# Reading the interface of a minibinder against a DUF2914 domain

The surface this binder covers is made of β-strands and their adjoining loops, with aliphatic and aromatic side chains lying among a few charged ones. It belongs to a bacterial DUF2914 domain-containing protein, and the sequence below may be just one domain of it.

Target sequence: MPLRSSDIRVAVVFGPGMKIRPIWFDLNRKQHTILQITNSWRDKKGETAFMHFHVTDEGALYELVYNMSDASWKLEQIEVL

Starting minibinder, 77 residues: DNLEEVIIVPSLKDLSNDFEMYIYDENGNLLAELKVVDGVVYPRSILTDKQREAAKAVLRNDFSSKVVDAVFALLDQ

Backbone model:
């Protein structure tokens, strides 16, 4: 089930070769340290490319989505573990 | 591992919010730190010109040149 929040802020490591790796995010004023990125993939919607990350903290799996056109992040899904 | 820059920013989509940026070399040494907190700028950098251009190039893959130039103008003040 999609979940969207205007309060998400994502700390990202950007590296050479267009490497992108989220390391923590702030949701509703609570910081979530990413313990593991369990999956990542790219897709397109129209002309816009997206990167998807499945990440875990201690209590949940999250889907973070990066819009490669405007460098914005969205939280698409949370699954409590 | 050949990563020359490591940049950590919470949502650097525009410059209206608080943010932090860190630039590391491939050995993990901190080369630059920029903190913007409540409109106050705390810049610190030992980047060479070559390292600065490499960091700008990395960020331009994801951010506009206007944003990147503004960020480095803050860092270099």
């Amino acid at each position: 089930m999609p979940l969207r929040s205007s309060d998400i802020r994502v700390a990202v490591v950007f590296g050479p070769g267009m490497k992108i790796r989220p390391i923590w995010f702030d949701l509703n004023r609570k910081q979530h340290t990413i313990l593991q990125i369990t999956n990542s993939w790219r897709d397109k919607k129209g002309e816009t490319a997206f990167m998807h990350f499945h990440v875990t903290d201690e209590g949940a799996l999250y889907e973070l989505v990066y819009n490669m056109s405007d460098a914005s992040w969205k939280l698409e899904q949370i699954e409590v573990l | 591992d050949n990563l020359e820059e490591v940049i950590i920013v919470p949502s650097l989509k525009d410059l209206s919010n608080d943010f932090e940026m860190y630039i590391y070399d491939e050995n993990g040494n901190l080369l630059a730190e920029l903190k913007v907190v409540d409109g106050v700028v705390y810049p610190r950098s030992i980047l060479t010109d070559k390292q600065r251009e490499a960091a700008k190039a990395v960020l331009r893959n994801d951010f506009s040149s206007k944003v990147v130039d503004a960020v480095f103008a803050l860092l270099d003040q």

All structures and binding effects described here are computed predictions, and none has been measured. Each mutant is built on the best design so far, called the reference, and compared with it. Mutations are always in the binder, and target residues are marked as such.

## 1. I7V and I8W

What happens when one isoleucine in the binder's first strand shrinks to valine and its neighbour grows to tryptophan? The pair is predicted to be severely damaging. Ile7 only grazes target Val12 and Val13, and Ile8 target Ala11 and Val12, yet the mutant cannot be placed reliably. The bulky indole may not fit along the strand, though neither mutation is tested alone.

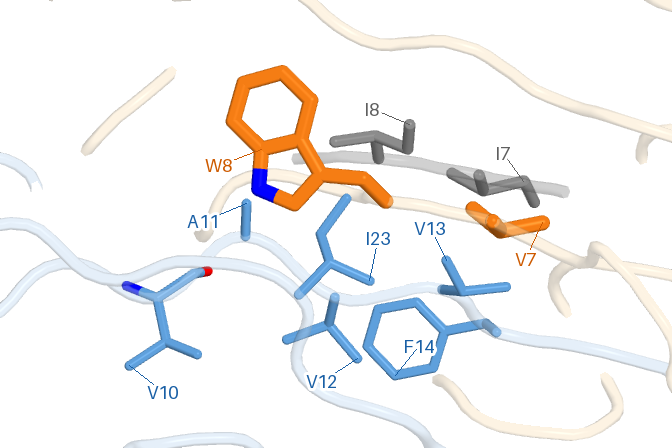
I7V and I8W laid onto the reference pose near target Ala11, Val12 and Val13, with old side chains gray, new ones orange and target residues blue. In every panel, a dashed line is a polar contact in that particular model; the text goes by what most predictions agree on, which may be fewer bonds.

## 2. V6L and F63V

How does a larger strand residue, V6L, combine with a smaller loop residue, F63V? The modelled interaction gets much weaker, and no dependable pose emerges. In the reference, Val6 brushes target Val13 and Phe14, while Phe63 rests against target Phe14 and Ala71. A short, branched valine may fail to reach that hydrophobic patch, but V6L could also contribute.

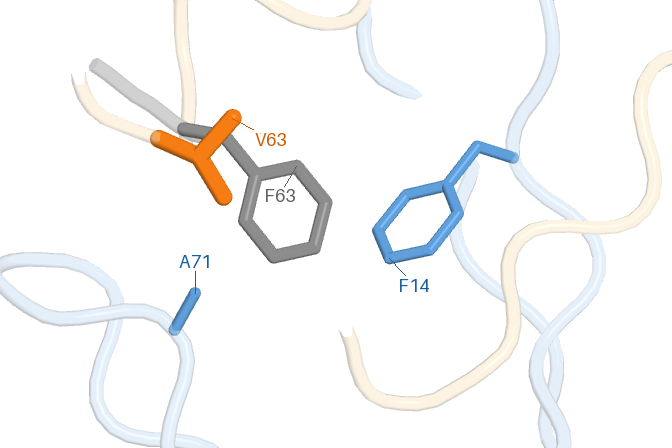
F63V laid onto the reference pose beside target Phe14 and Ala71.

## 3. D62F

What does D62F do by exchanging an acid for an aromatic ring in the first helix? It is predicted to improve binding greatly. Asp62 touches target Phe14 and Tyr66 and hydrogen-bonds to the tyrosine. Phe62 keeps both neighbours, has a backbone hydrogen bond to that tyrosine, and also reaches target Met18 and Ile20. This largely nonpolar site probably suits a ring better than a carboxylate, which is costly to take out of water. The mutant becomes the reference.

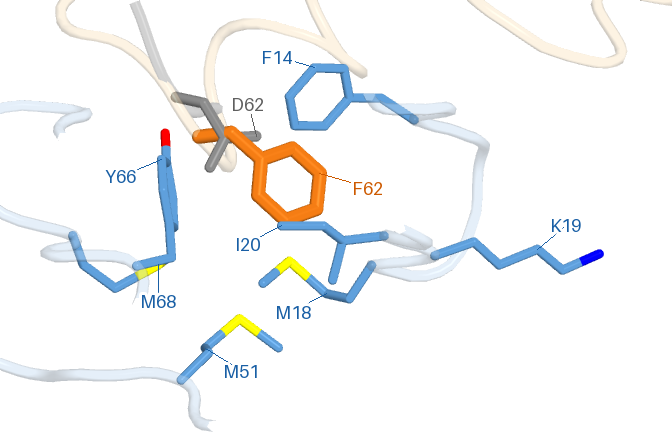
D62F among target Phe14, Met18, Ile20 and Tyr66.

## 4. L12I and F62M

What if F62M puts methionine in that helix position while L12I alters a loop? Predicted binding falls steeply. Met62 still meets target Phe14, Ile20 and Tyr66, but loses target Met18 and the hydrogen bond. Ile12 gives up a faint contact with target Ala71. Poorer filling of the site by a thin, flexible chain is a plausible cause, although the two effects cannot be separated.

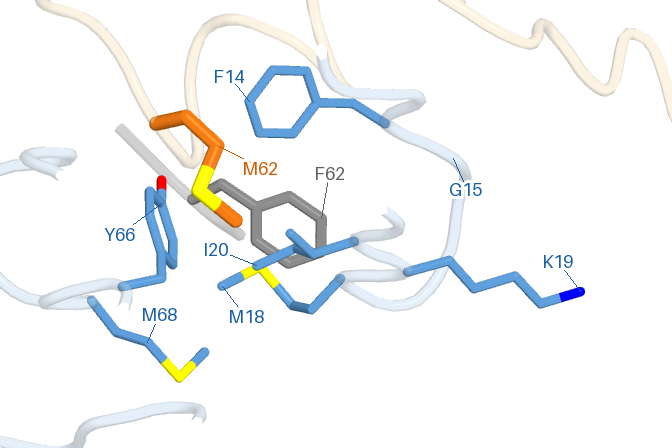
F62M with target Phe14, Met18, Ile20 and Tyr66.

## 5. L3M and K13A

Do the loop mutations L3M and K13A make a difference? They are predicted to be tolerated, with no clear gain, so the reference stays. Met3 skims target Pro16 as leucine does. Ala13 loses the lysine's salt bridge to target Asp7 and its contact with target Ser72, suggesting that these add little in this pose.

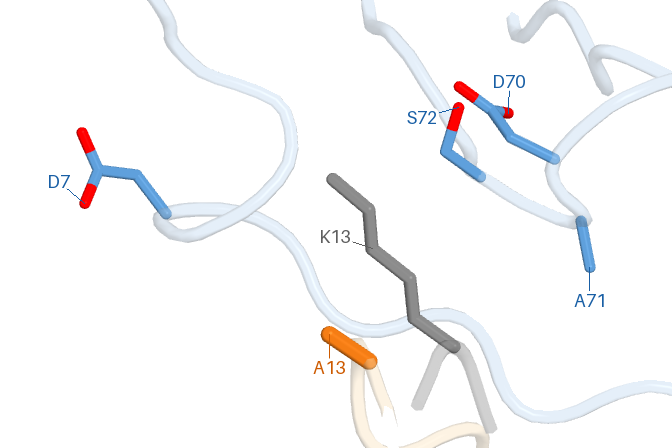
K13A near target Asp7, Asp70 and Ser72.

## 6. V9A and P10K

How does the junction of the first strand and its loop respond to V9A and P10K? The combination is predicted to impair binding severely. Val9 normally lies against target Ala11 and Trp24, and Pro10 against target Arg9, but the mutant has no trustworthy placement. Lost packing, a looser backbone or a positive charge near the arginine might each play a part.

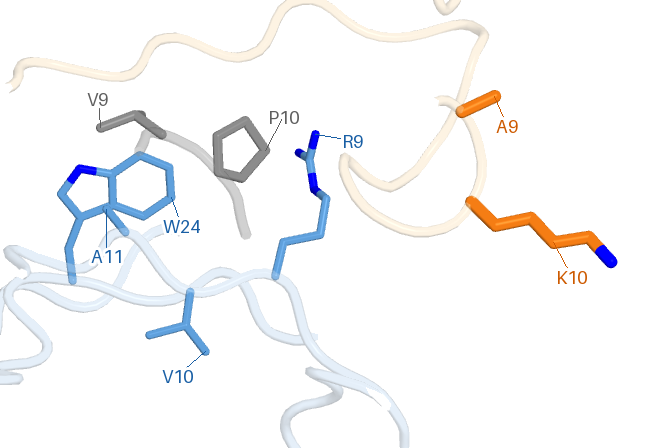
V9A and P10K laid onto the reference pose by target Arg9, Ala11 and Trp24.

## 7. E5I and F63M

What follows from E5I in the first strand and F63M in the loop after the first helix? The modelled interaction gets much stronger, and both mutations are carried forward. Where Glu5 leans on target Val13, Ile5 forms a backbone hydrogen bond with target Phe14. Met63 retains the ring's contacts with target Phe14 and Ala71 and adds a backbone bond to target Met68.

The pose also shifts. Ile5 and Ile7 take over from Val6 and Ile8 as backbone partners of target Phe14 and Val12, so the strand pairing slides by one residue. Isoleucine's preference for strands and methionine's flexibility may favor this register, but neither mutation can be credited alone.

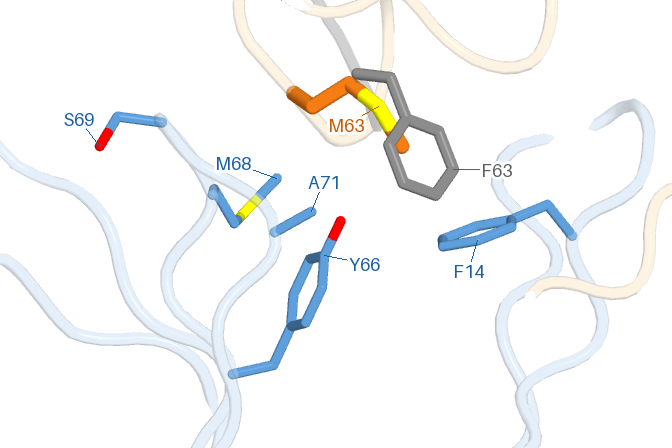
F63M beside target Phe14, Met68 and Ala71.

## 8. L12H and K13T

What comes of placing histidine and threonine side by side in the loop, with L12H and K13T? The change is predicted to impair binding. In the new reference, Leu12 and Lys13 both bond to the backbone of target Asp70, and Leu12 sits against target Ala71. His12 instead meets target Ser6, Thr13 has no lasting partner, and Pro10 loses its backbone bond to target Trp73. The loop appears to move away, with Ser11 now bonding to target Ile8.

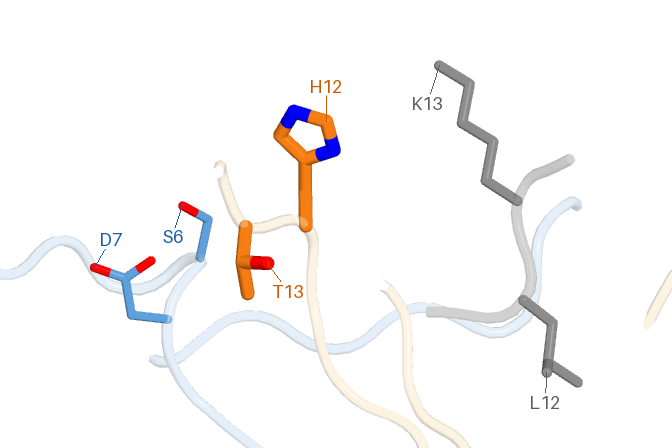
L12H and K13T near target Ser6 and Asp7, with the old binder laid onto the new pose.

## 9. V58L

Does the extra carbon of V58L matter in the first helix? Predicted binding is essentially unchanged, and valine stays. Val58 covers target Phe14, Gly15 and Pro16, whereas Leu58 keeps only the glycine. Binder Asn2 picks up target Pro16, which may compensate.

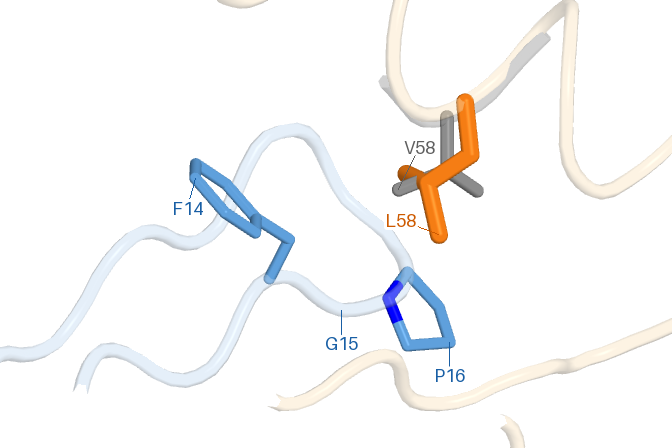
V58L against target Phe14, Gly15 and Pro16.

## 10. L3V

And what of L3V, near the binder's amino terminus? The modelled interaction stays about as strong, so the reference is retained. Either side chain makes only glancing contact with target Phe14, Gly15 and Pro16. Together with the earlier methionine, this suggests a permissive position.

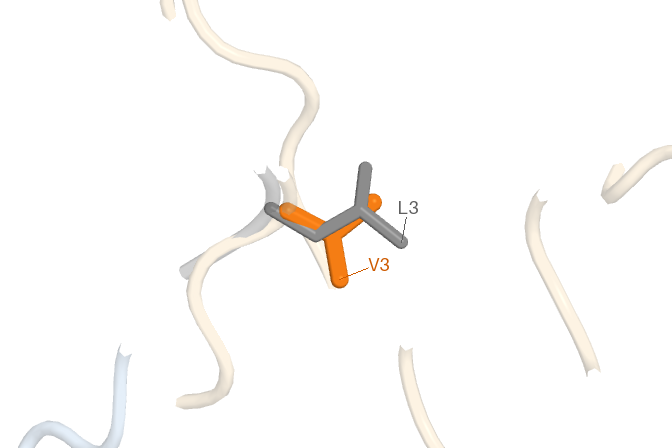
L3V, with no target residue close enough to be drawn.

## 11. L12N

How does the loop fare with L12N, a polar side chain of similar size? The modelled interaction gets weaker. Asn12 bonds to the backbone of target Trp73 in place of leucine's contacts with target Asp70 and Ala71. Its neighbours Pro10, Ser11 and Lys13 lose their links to target Trp73, Ser72 and Asp70, respectively. Since only one residue changes, leucine itself seems to help seat the loop.

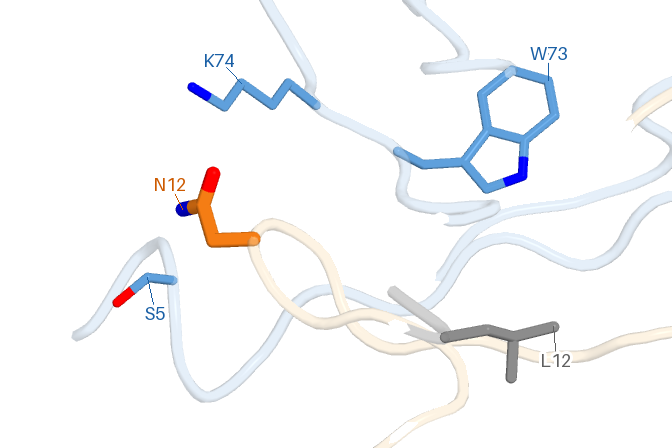
L12N near target Ser5, Trp73 and Lys74, with the old binder laid onto the new pose.

## 12. V9N and L59Y

What is the effect of adding polar groups to strand and helix through V9N and L59Y? It is predicted to be highly damaging. Asn9 keeps valine's backbone bond to target Val10 and adds a hydrogen bond to target Ala71. Tyr59, however, loses leucine's contact with target Phe14, and the backbone bonds from Met63 and Ser64 to target Met68 and Ser69 disappear. Tyrosine may fit poorly here, though asparagine could share the blame.

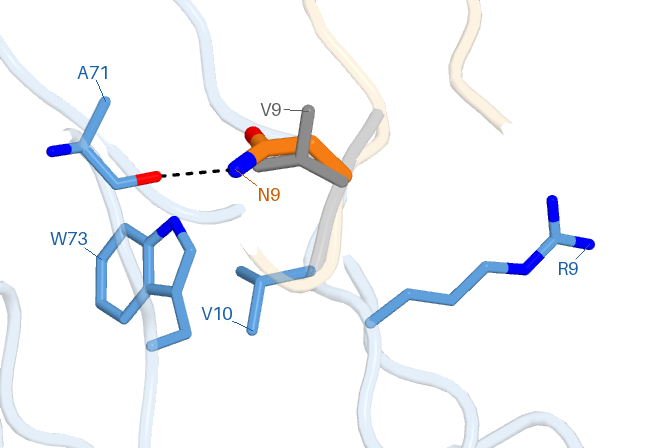
V9N with target Val10, Ala71 and Trp73.

## 13. V9A and N17R

Where does V9A in the strand lead when paired with N17R in the following loop? This pair is predicted to be advantageous, and it enters the reference. Ala9 preserves the backbone bond to target Val10. Asn17 has no stable partner, whereas Arg17 forms a salt bridge with target Asp7. Met63 loses its backbone bond to target Met68. The charge pairing is a possible source of the gain, but it is not isolated from the alanine.

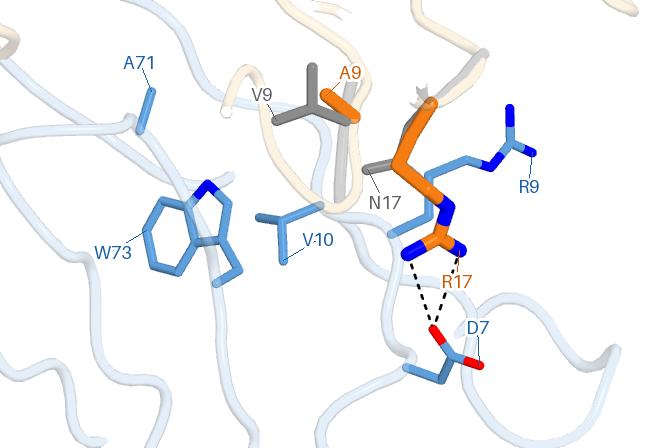
V9A and N17R with target Asp7, Arg9 and Val10.

## 14. E4D and V58N

What do a shorter acid in the strand, E4D, and an amide in the helix, V58N, bring? They leave predicted binding about level and are not adopted. Asp4 touches target Val13 just as glutamate does. Asn58 trades valine's nonpolar contacts for a hydrogen bond to the backbone of target Gly15, apparently an even exchange.

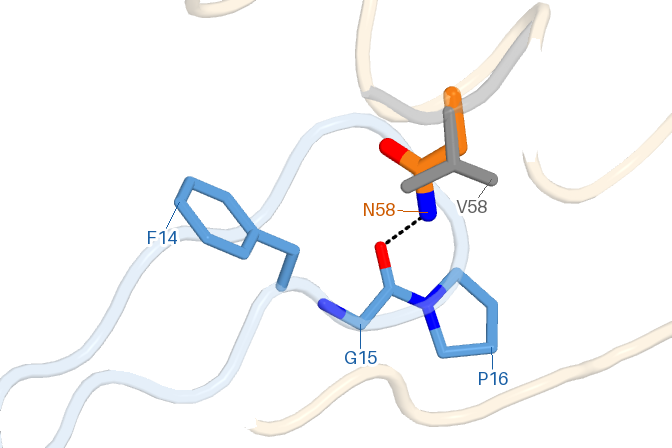
V58N beside target Phe14, Gly15 and Pro16.

## 15. S11D and V58L

How does V58L behave alongside a new negative charge in the loop, S11D? The two are predicted to be tolerated, without displacing the reference. Asp11 keeps serine's contact with target Ser72, and Leu58 again meets only target Gly15. The bridge from Arg17 to target Asp7 vanishes at no evident cost, which casts doubt on its importance.

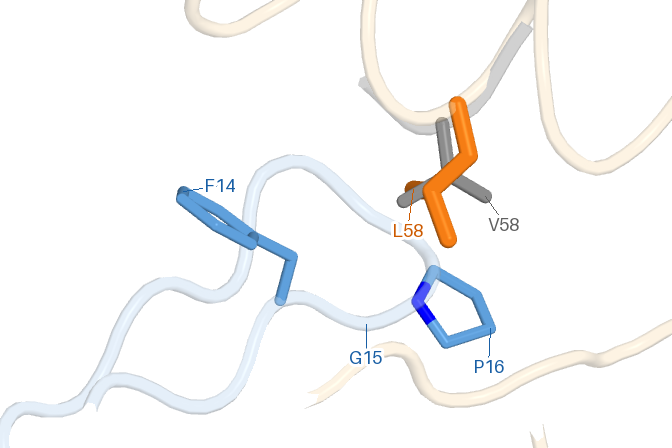
V58L next to target Phe14, Gly15 and Pro16.

## 16. A9G

What happens when A9G removes this strand side chain altogether? The modelled interaction hardly changes, and alanine is kept. Gly9 makes the same backbone bond to target Val10, so in this register the position seems to contribute mainly through its main chain.

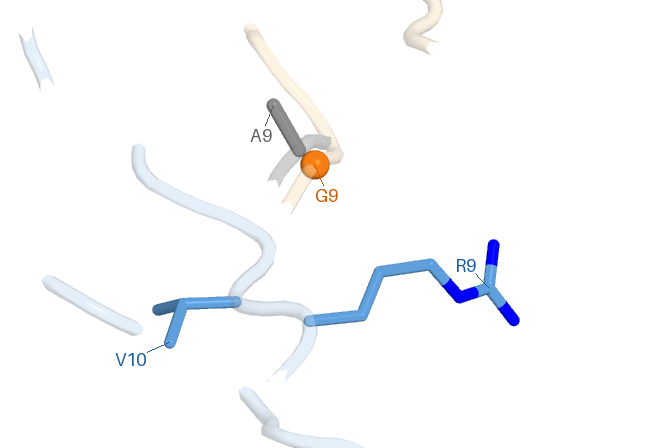
A9G alongside target Arg9 and Val10.

## 17. L12K and V67H

How do L12K in the loop and V67H in the second helix play out? Binding is predicted to suffer greatly. Lys12 loses leucine's hold on target Asp70 and Ala71, and the neighbouring loop contacts come apart as they do with asparagine. Position 67 stays at the fringe, near target Asp70, with either side chain. That points toward the lysine without proving it.

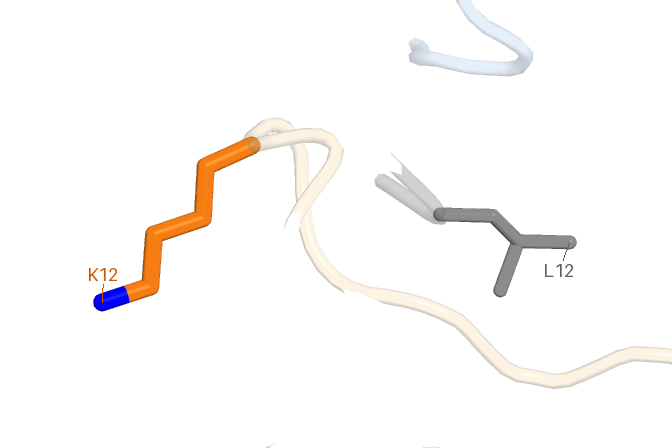
L12K with the old binder laid onto the new pose and no target residue close enough to be drawn.

## 18. L12F and M63L

What if both loop positions stay hydrophobic, as with L12F and M63L? The modelled interaction gets far weaker. Phe12 reaches target Val12, Phe14, Ala71 and Trp73, yet Pro10, Ser11 and Lys13 again lose their usual links. Leu63 gives up methionine's contact with target Phe14 and only grazes target Tyr66 and Ala71. Either mutation may be responsible, and a side chain that gains contacts need not help the interface as a whole.

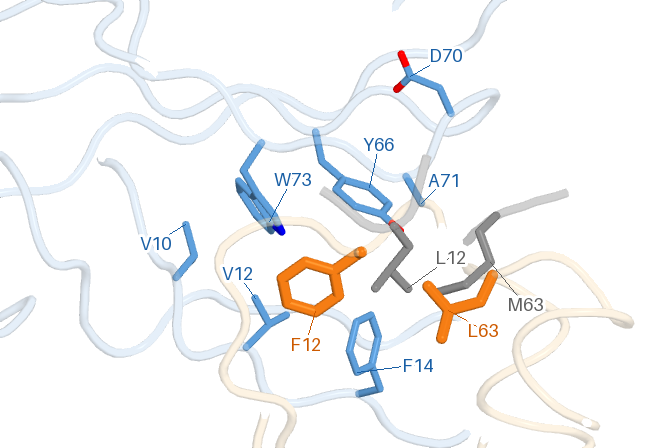
L12F and M63L among target Val12, Phe14, Tyr66, Ala71 and Trp73.

## 19. P10K

What does P10K do by itself at the start of the loop? It is predicted to be neutral, so proline remains. Lys10 preserves the backbone bond to target Trp73 and adds contacts with target Ile8 and Arg9, while the Arg17 salt bridge is lost. Ala9 and Lys10 are the same pair as in mutant 6, and the shifted pose may explain why they are now accommodated.

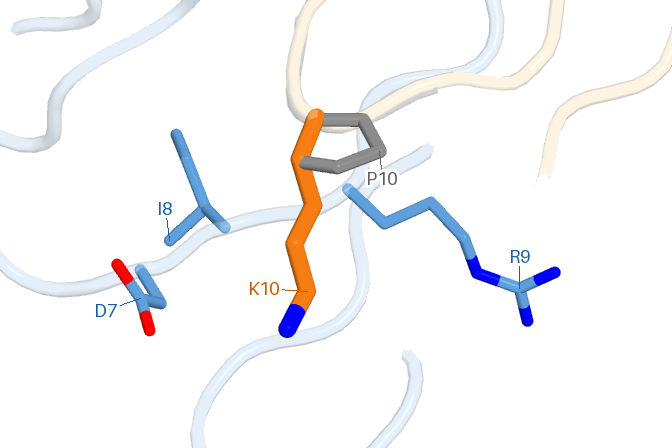
P10K near target Asp7, Ile8 and Arg9.

## The best design and what the target wants

Mutant 13 is the best overall. It carries E5I, V9A, N17R, D62F and F63M, has a confidently modelled interface, and is predicted to bind far better than the start.

Final sequence: DNLEIVIIAPSLKDLSRDFEMYIYDENGNLLAELKVVDGVVYPRSILTDKQREAAKAVLRNFMSSKVVDAVFALLDQ

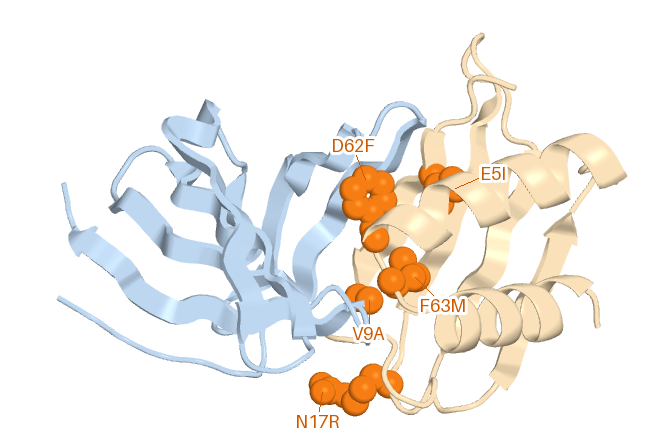
The whole final complex, with the target pale blue, the binder pale orange and the side chains that differ from the start as orange spheres.

The predictions favor a binder strand that pairs through the backbone of positions 5, 7 and 9 with target Phe14, Val12 and Val10, with alanine or glycine sufficient at position 9. They also favor hydrophobic cover around target Phe14. Phenylalanine at binder position 62 has the clearest support, while the evidence for Ile5, Leu59 and Met63 comes from paired mutations. Leu12 appears to hold its loop along target Asp70 to Trp73, as every mutant replacing it is predicted to bind less well.

Binder positions 3, 4, 10, 11 and 58 accept the substitutions tried in the later pose, and the Arg17 salt bridge looks dispensable. The predictions argue against aspartate at position 62 and against polar or charged residues at 12. With less certainty, they also discourage bulky aromatics at 8, 12 or 59, methionine at 62, and branched side chains at 63.